The target is a bacterial glycine cleavage system H protein. The site spans several strands rich in acidic residues, their neighboring loops and part of a helix.

Target sequence: MASYPSDLKYTKDHEWARLEADGTVRVGVTAYAVEQLGDVTLVDLPKVGTKLEEHGRFGDIESVKTVSELFSPIAGEVVAVNDALDGKPELVNEGPYDKGWMIAIKPAGGLDGLMDAAAYEAFLGTLDH

The binder is an antibody Fv that starts as: VH: QVQLQQSGPRLVRPSQTLSLTCAISGDSVSNPNYWWSWIRQSPSRGLEWLGRTGGGNSQGNDYAVSVKSRITVNPDTSRNQFTLQLNSVTPEDTALYYCARQVHGHFYAYFDYWGQGTLVTVSS VL: QSALTQPASVSGSPGQSITISCTGTSSDAGKLSAVSWYQQHPDKAPKVLLYDVSKRPSGVSSRFSGSKSGNTASLTISGLQAEDQADYHCSSRLVKGRQVFGGGTKLTVL

Co-folded model of the target and the binder:
Amino acid sequence: MASYPSDLKYTKDHEWARLEADGTVRVGVTAYAVEQLGDVTLVDLPKVGTKLEEHGRFGDIESVKTVSELFSPIAGEVVAVNDALDGKPELVNEGPYDKGWMIAIKPAGGLDGLMDAAAYEAFLGTLDH
Amino acid sequence: QVQLQQSGPRLVRPSQTLSLTCAISGDSVSNPNYWWSWIRQSPSRGLEWLGRTGGGNSQGNDYAVSVKSRITVNPDTSRNQFTLQLNSVTPEDTALYYCARQVHGHFYAYFDYWGQGTLVTVSS
Amino acid sequence: QSALTQPASVSGSPGQSITISCTGTSSDAGKLSAVSWYQQHPDKAPKVLLYDVSKRPSGVSSRFSGSKSGNTASLTISGLQAEDQADYHCSSRLVKGRQVFGGGTKLTVL
Repeated sequence: MASYPSDLKYTKDHEWARLEADGTVRVGVTAYAVEQLGDVTLVDLPKVGTKLEEHGRFGDIESVKTVSELFSPIAGEVVAVNDALDGKPELVNEGPYDKGWMIAIKPAGGLDGLMDAAAYEAFLGTLDH
Repeated sequence: QVQLQQSGPRLVRPSQTLSLTCAISGDSVSNPNYWWSWIRQSPSRGLEWLGRTGGGNSQGNDYAVSVKSRITVNPDTSRNQFTLQLNSVTPEDTALYYCARQVHGHFYAYFDYWGQGTLVTVSS
Repeated sequence: QSALTQPASVSGSPGQSITISCTGTSSDAGKLSAVSWYQQHPDKAPKVLLYDVSKRPSGVSSRFSGSKSGNTASLTISGLQAEDQADYHCSSRLVKGRQVFGGGTKLTVL
């Protein structure tokens, strides 16, 4: 899966951020990250109330191939986590931008410093696969 | 250019606390893009990662299971340094201690800058 | 025993290629996440040669290459030179932000 929705913001760590109508920001991993990880077998997410800095580690993701760390696109406080991933981590593979969302953050600032989809695709082109 | 300069005692008696300091130039200990690690090396155990601080520090520090009950790694933003404290040392803690900056992301974790090393002997 | 197993020593002659293996021996390390390799000359700190299995930092010779198959990563040094005589260490990322190193391999250039 290689699509990168235009309504999202992206990081060099391959996380996405979506500003929701209620002012919270949802976070997950991009289709690129999922493609590199392969079949996800475990997602370890923080507790509600955890305070995060920009680029702060918020959890782990394991797949059949590897283990990776998860990084917050923005500073803020975790207000929700996707509990479905405890029993069905494969939702990250099935829908990284919808069913596979990971945390929701009450942001401490805006998303203006993050990449849009075009910038993220350009960044991916620099990685020398 | 990033440089890591270590300091601390070379001899520590058993049951005491080993304390080492790593001073950073060319970067900030509070830079959320990096972790700051302590690693030690001995002939019998090779390189052994001990623990780290930084990385946005939102979930606290990470420590190796083997030392978790005895170790603390603390940043000091005012002096731009970080410290290792290892409590209740024994002669098995005798090693060459390194500090290192850790680059991290989804697909990589590696140590790009290392201190010069401090040989610490634990004996009576 | 280290969670990552390396041969204790390897040797080769100038101009030849040699390969150093790094094998995960526990459930955590068996996946070999974000493998990196370090060269260490006597009385010097380690220096990163490769990260993410096969990627070279700026300034590292293309004579150093890496690969991974299953639970084993490999460092290959082609065109062996006298200054390649050193200790070589592999490292893998574990869960919970932890790291592990292999036991190290002493390379002798004959």

All structures and binding effects here are computed, with none measured experimentally. Binder residues are marked HC (heavy chain) or LC (light chain) and numbered sequentially along each chain; unmarked residues are the target's. Each mutant is compared with its parent, the best design so far.

Problem: Consider LC K96F, replacing a lysine that salt-bridges D44 and hydrogen-bonds to D60 through its backbone. Does it raise, lower, or preserve predicted binding?

Solution: It lowers it sharply, and the parent stays. The mutant cannot be placed reliably, so its contacts are unknown. An uncharged aromatic ring probably suits this acidic patch poorly.

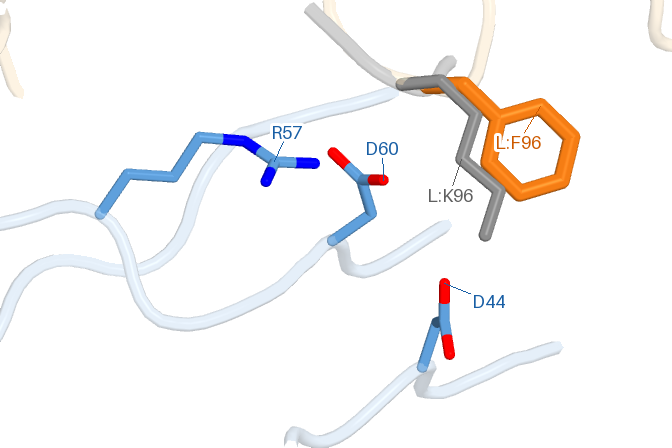
LC K96F overlaid on the parent's pose near D44, R57 and D60, with the old side chain gray, the new one orange and target residues blue. The close-ups each come from a single predicted structure, whose polar contacts are dashed; the text goes by what most predictions agree on, which may be fewer bonds.

Problem: HC H106 rests against D13 and H14 and hydrogen-bonds to S68 and the E69 backbone. Is HC H106M likely to make the binder stickier?

Solution: Yes, it is predicted to be far stickier, and becomes the parent. Methionine keeps the backbone bond to S68 and reaches V29 and A33. Covering these nonpolar residues apparently outweighs losing histidine's side-chain hydrogen bonds.

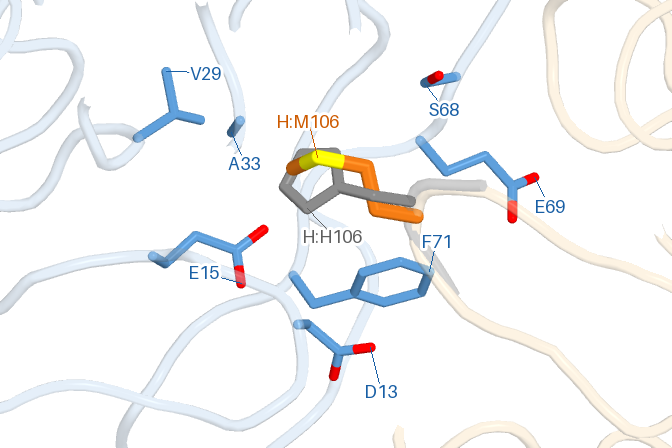
HC H106M among D13, V29, A33, S68 and E69.

Problem: HC G55 grazes H55, G56 and R57. Does HC G55T impair predicted binding?

Solution: No, it is left about intact, and the parent stays. Threonine only brushes E53, presumably too lightly to matter.

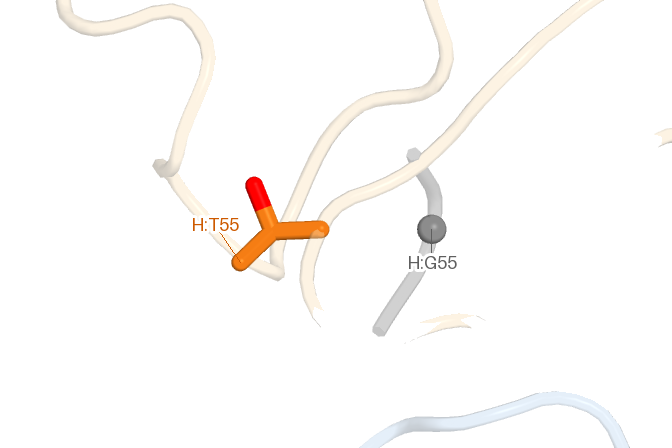
HC G55T, with the parent overlaid on the mutant's pose.

Problem: Consider HC S58R with HC F107M. The serine hydrogen-bonds to the K51 backbone; the phenylalanine lies against H14, A33, Q36 and L37. Does predicted binding rise, fall, or hold?

Solution: It falls, and both swaps are dropped. Arginine salt-bridges E53, but methionine keeps only H14 and Q36. Thinner packing on the helix may be the cost, though neither swap is tested alone.

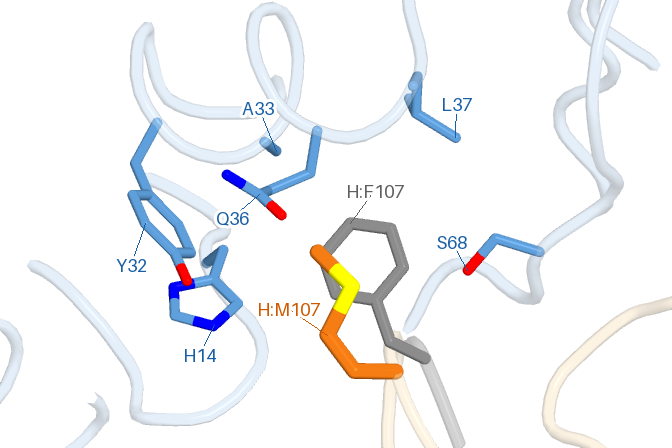
HC F107M beside H14, A33, Q36 and L37.

Problem: LC K31 salt-bridges E62, bonds to the S63 backbone and touches K65 and T66; LC V95 sits against E62 and V67. Are LC K31R and LC V95A likely to make the binder stickier?

Solution: Yes, stickier in the prediction, and both carry forward. Arginine keeps lysine's contacts and adds V64 and V67, while alanine hardly reaches the target. The smaller residue may leave room for the larger, but their contributions cannot be separated.

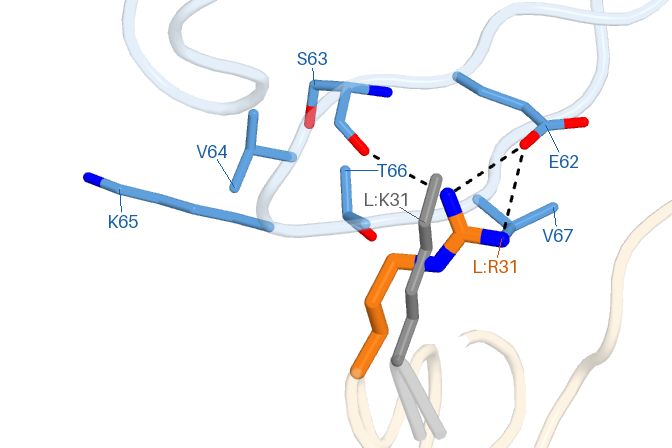
LC K31R along the target stretch from E62 to V67.

Problem: HC P32 skims E53, E54 and H55, while HC M106 contacts H14 and A33 and bonds to S68. Do HC P32Y and HC M106S impair predicted binding?

Solution: Yes, it is impaired, so the parent stays. Tyrosine leans on E54 and H55. Serine keeps the S68 bond but trades methionine's packing for contact with D13, including a hydrogen bond. This fits a nonpolar preference at HC 106, although tyrosine could share the blame.

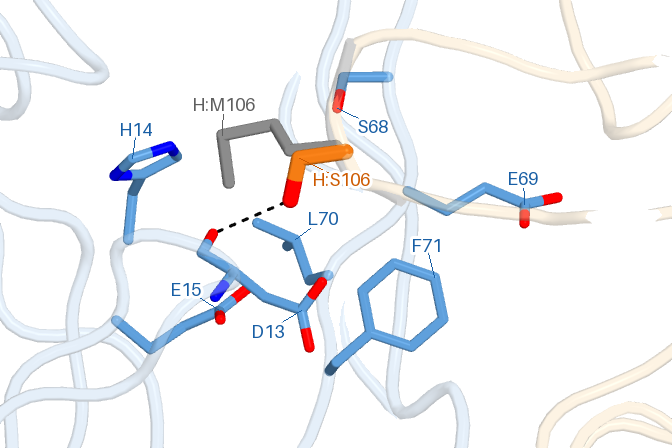
HC M106S near D13, H14 and S68.

Problem: Consider HC W35R, replacing a tryptophan that lies against R57. Does it raise, lower, or preserve predicted binding?

Solution: It lowers it, and the parent stays. Arginine bonds to the H55 backbone, but R57 loses the ring contact, a backbone bond with HC G55 and a salt bridge with HC D62. The new bond probably cannot repay those losses.

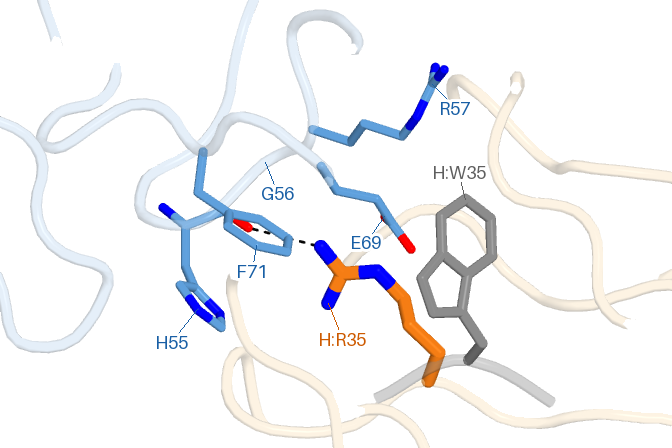
HC W35R near H55, G56 and R57.

Problem: HC P32 skims E53 through H55, HC W35 and HC G55 engage R57, and HC H104 rests on F71. Are HC P32T, W35R, G55A and H104T together likely to make the binder stickier?

Solution: Yes, this mutant is predicted to be stickier and becomes the parent. HC T32 and HC R35 both hydrogen-bond to H55, HC A55 gives up the R57 bond, and HC T104 stays on F71. Elsewhere, HC N57 bonds to E53 and LC K96 regains its D44 bridge. Since HC W35R alone is unfavorable, its companions seemingly offset it or change its setting; none can be credited individually.

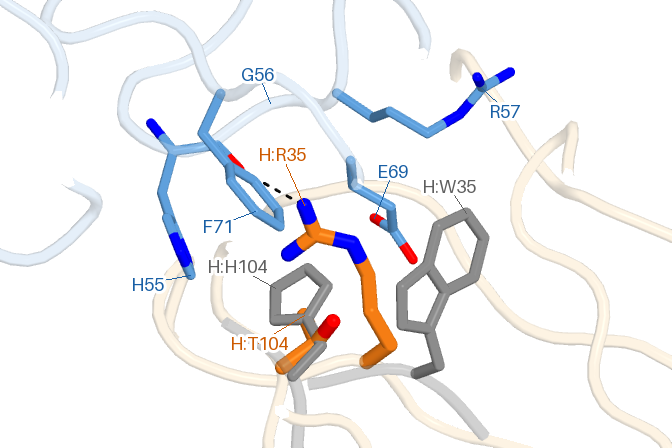
HC H104T and HC W35R with H55, R57 and F71.

Problem: HC T32 and HC R35 bond to H55, HC N57 bonds to E53, and LC G97 grazes R57, D60 and E69. Do HC T32Q, R35S and N57K with LC G97D impair predicted binding?

Solution: Yes, severely, and the parent stays. Glutamine bonds to K51 and E53, but the other new residues find no lasting contact. The binder shifts, and LC R31 loses E62, S63 and K65. Releasing H55 may thus unsettle the light chain's hold too.

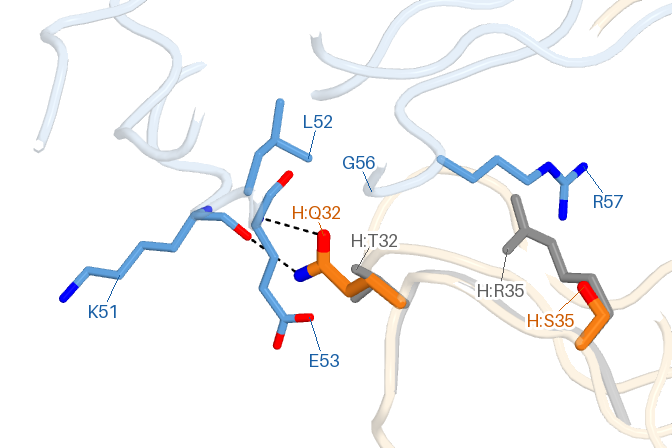
HC T32Q and HC R35S near K51, E53 and R57, with the parent overlaid on the mutant's pose.

Problem: Consider LC K96R, where lysine pairs with D44 and bonds to D60. Does it raise, lower, or preserve predicted binding?

Solution: It preserves it, and the parent stays. Arginine keeps the backbone bond to D60 without the D44 bridge. Set beside phenylalanine, this suggests that a flexible, positive side chain matters more than that particular bridge.

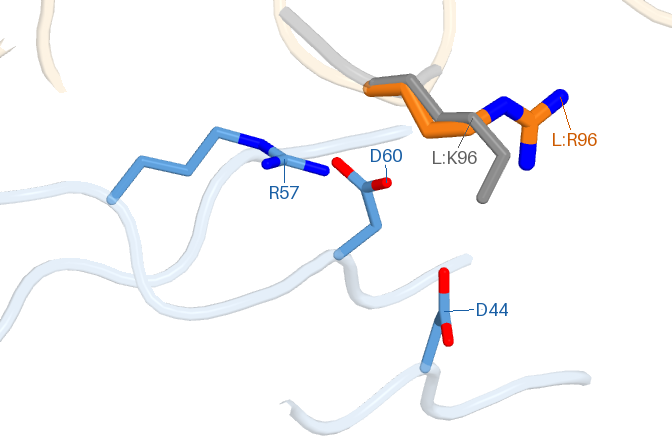
LC K96R beside D44, R57 and D60.

Problem: LC R93 salt-bridges E69. HC G105 only brushes D13 and F71, as LC D28 does V67 and LC G97 does R57, D60 and E69. Is HC G105N with LC D28G, R93M and G97D likely to make the binder stickier?

Solution: No, it is predicted to be less sticky and is set aside. Methionine lies along V67, S68 and E69 but cannot pair charges, and the other new residues make little or no contact. LC S33 also loses its bonds to T66 and V67. These polar losses are a plausible cause.

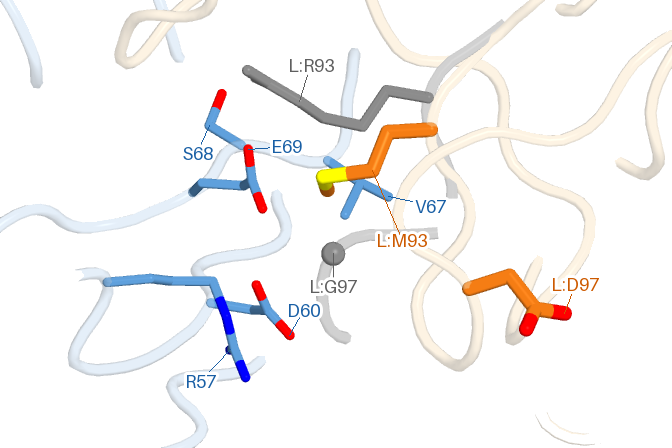
LC R93M and LC G97D near R57, D60, V67 and E69.

Problem: HC Y108 just reaches D13, and LC G97 skims R57, D60 and E69. Do HC Y108L and LC G97D impair predicted binding?

Solution: No, it is essentially intact, and the parent stays. Neither new residue holds the target, and even LC K96 losing D44 and D60 is tolerated. LC G97D alone therefore seems unlikely to explain the earlier setbacks that include it.

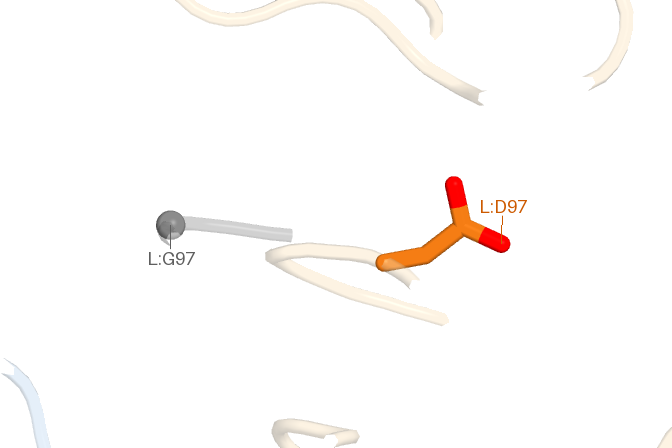
LC G97D, with the parent overlaid on the mutant's pose.

Problem: Consider HC A55Y and N57H with LC R93K and A95R. HC A55 grazes E53 through G56, HC N57 bonds to E53, LC R93 pairs with E69, and LC A95 brushes D60, E62 and V67. Does predicted binding rise, fall, or hold?

Solution: It falls, and the parent stays. Both rings contact E53, lysine keeps the E69 bridge and arginine adds one to E62. However, HC R35 loses H55, HC D62 loses R57 and HC T104 loses F71. The added bulk may displace these existing contacts.

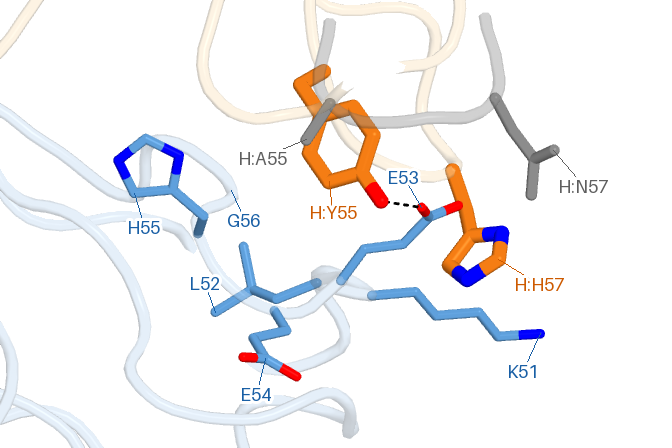
HC A55Y and HC N57H beside the target stretch from K51 to G56.

Problem: HC T32 bonds to H55 through its backbone, and LC K96 engages D44 and D60. Are HC T32G and LC K96R likely to make the binder stickier?

Solution: No, predicted binding is about unchanged, and the parent stays. The D44 bridge goes, but the bonds to H55 and D60 survive, probably because they use the binder's backbone.

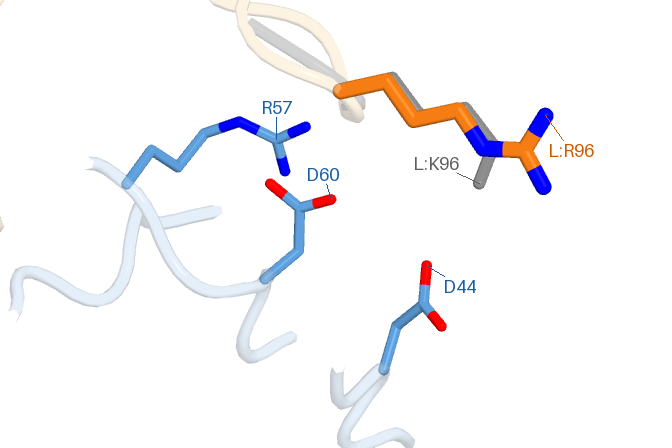
LC K96R with D44, R57 and D60.

Problem: HC T104 rests on F71. Does HC T104V impair predicted binding?

Solution: No, it is left intact, and the parent stays. Valine has a similar shape and also rests on F71, suggesting that threonine's hydroxyl is dispensable.

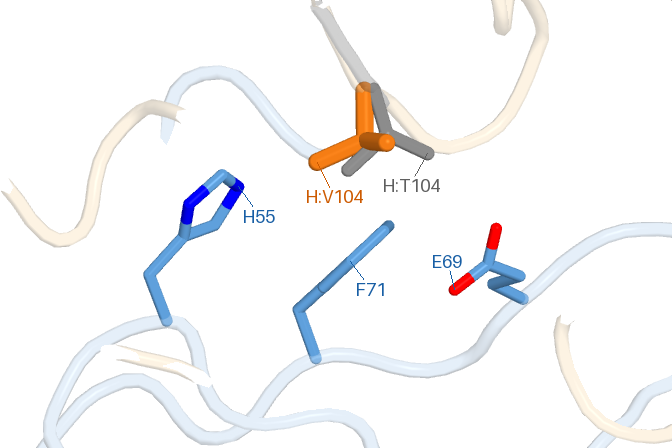
HC T104V near H55, E69 and F71.

Problem: Consider HC N33L and HC G105S. The asparagine grazes H55, and the glycine grazes D13 and F71. Do the swaps raise, lower, or preserve predicted binding?

Solution: They preserve it, and the parent stays. Both new residues keep the same faint contacts, so they probably contribute little.

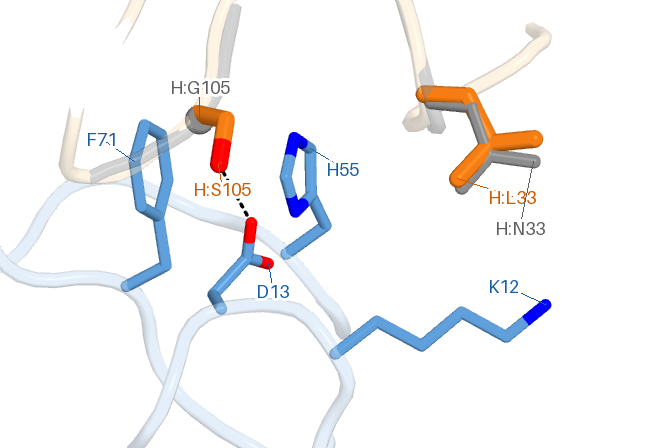
HC G105S and HC N33L near D13, H55 and F71.

The best design carries HC P32T, W35R, G55A, H104T and H106M with LC K31R and V95A. It has a confidently modelled interface and is predicted to bind far better than the start.

Its sequence is: VH: QVQLQQSGPRLVRPSQTLSLTCAISGDSVSNTNYRWSWIRQSPSRGLEWLGRTGAGNSQGNDYAVSVKSRITVNPDTSRNQFTLQLNSVTPEDTALYYCARQVTGMFYAYFDYWGQGTLVTVSS VL: QSALTQPASVSGSPGQSITISCTGTSSDAGRLSAVSWYQQHPDKAPKVLLYDVSKRPSGVSSRFSGSKSGNTASLTISGLQAEDQADYHCSSRLAKGRQVFGGGTKLTVL

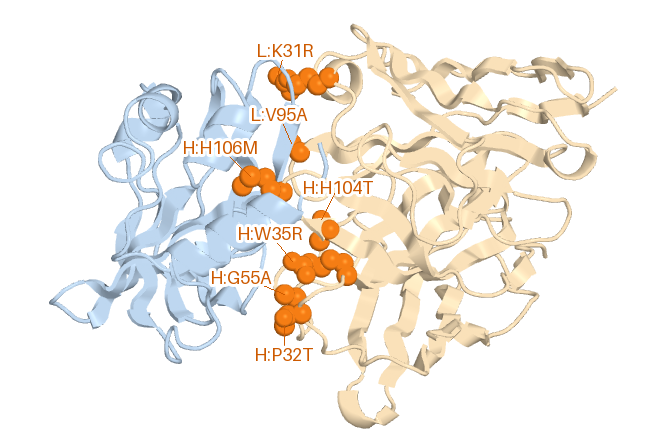
The final complex, with the target pale blue, the binder pale orange and side chains that differ from the start as orange spheres.

For this target, the predictions favor nonpolar packing flanked by polar contacts. The clearest preference is methionine at HC 106, against H14, V29 and A33. Beside it, phenylalanine at HC 107 covers the helix, while either threonine or valine at HC 104 serves against F71.

Along the acidic strands, they favor positive side chains: arginine at LC 31 for E62, arginine at LC 93 for E69, and lysine or arginine at LC 96 near D44 and D60. Hydrogen bonds complete the modelled interface, from LC S33 to T66 and V67, from HC N57 to E53, and from the HC 32 backbone and HC R35 to H55, though that arginine is favored only with its companion swaps.

The predictions disfavor phenylalanine at LC 96. Less certainly, since those swaps come in groups, they also disfavor a small polar residue at HC 106, losing the ring at HC 107 or the charge at LC 93, and adding bulk at HC 55 and LC 95.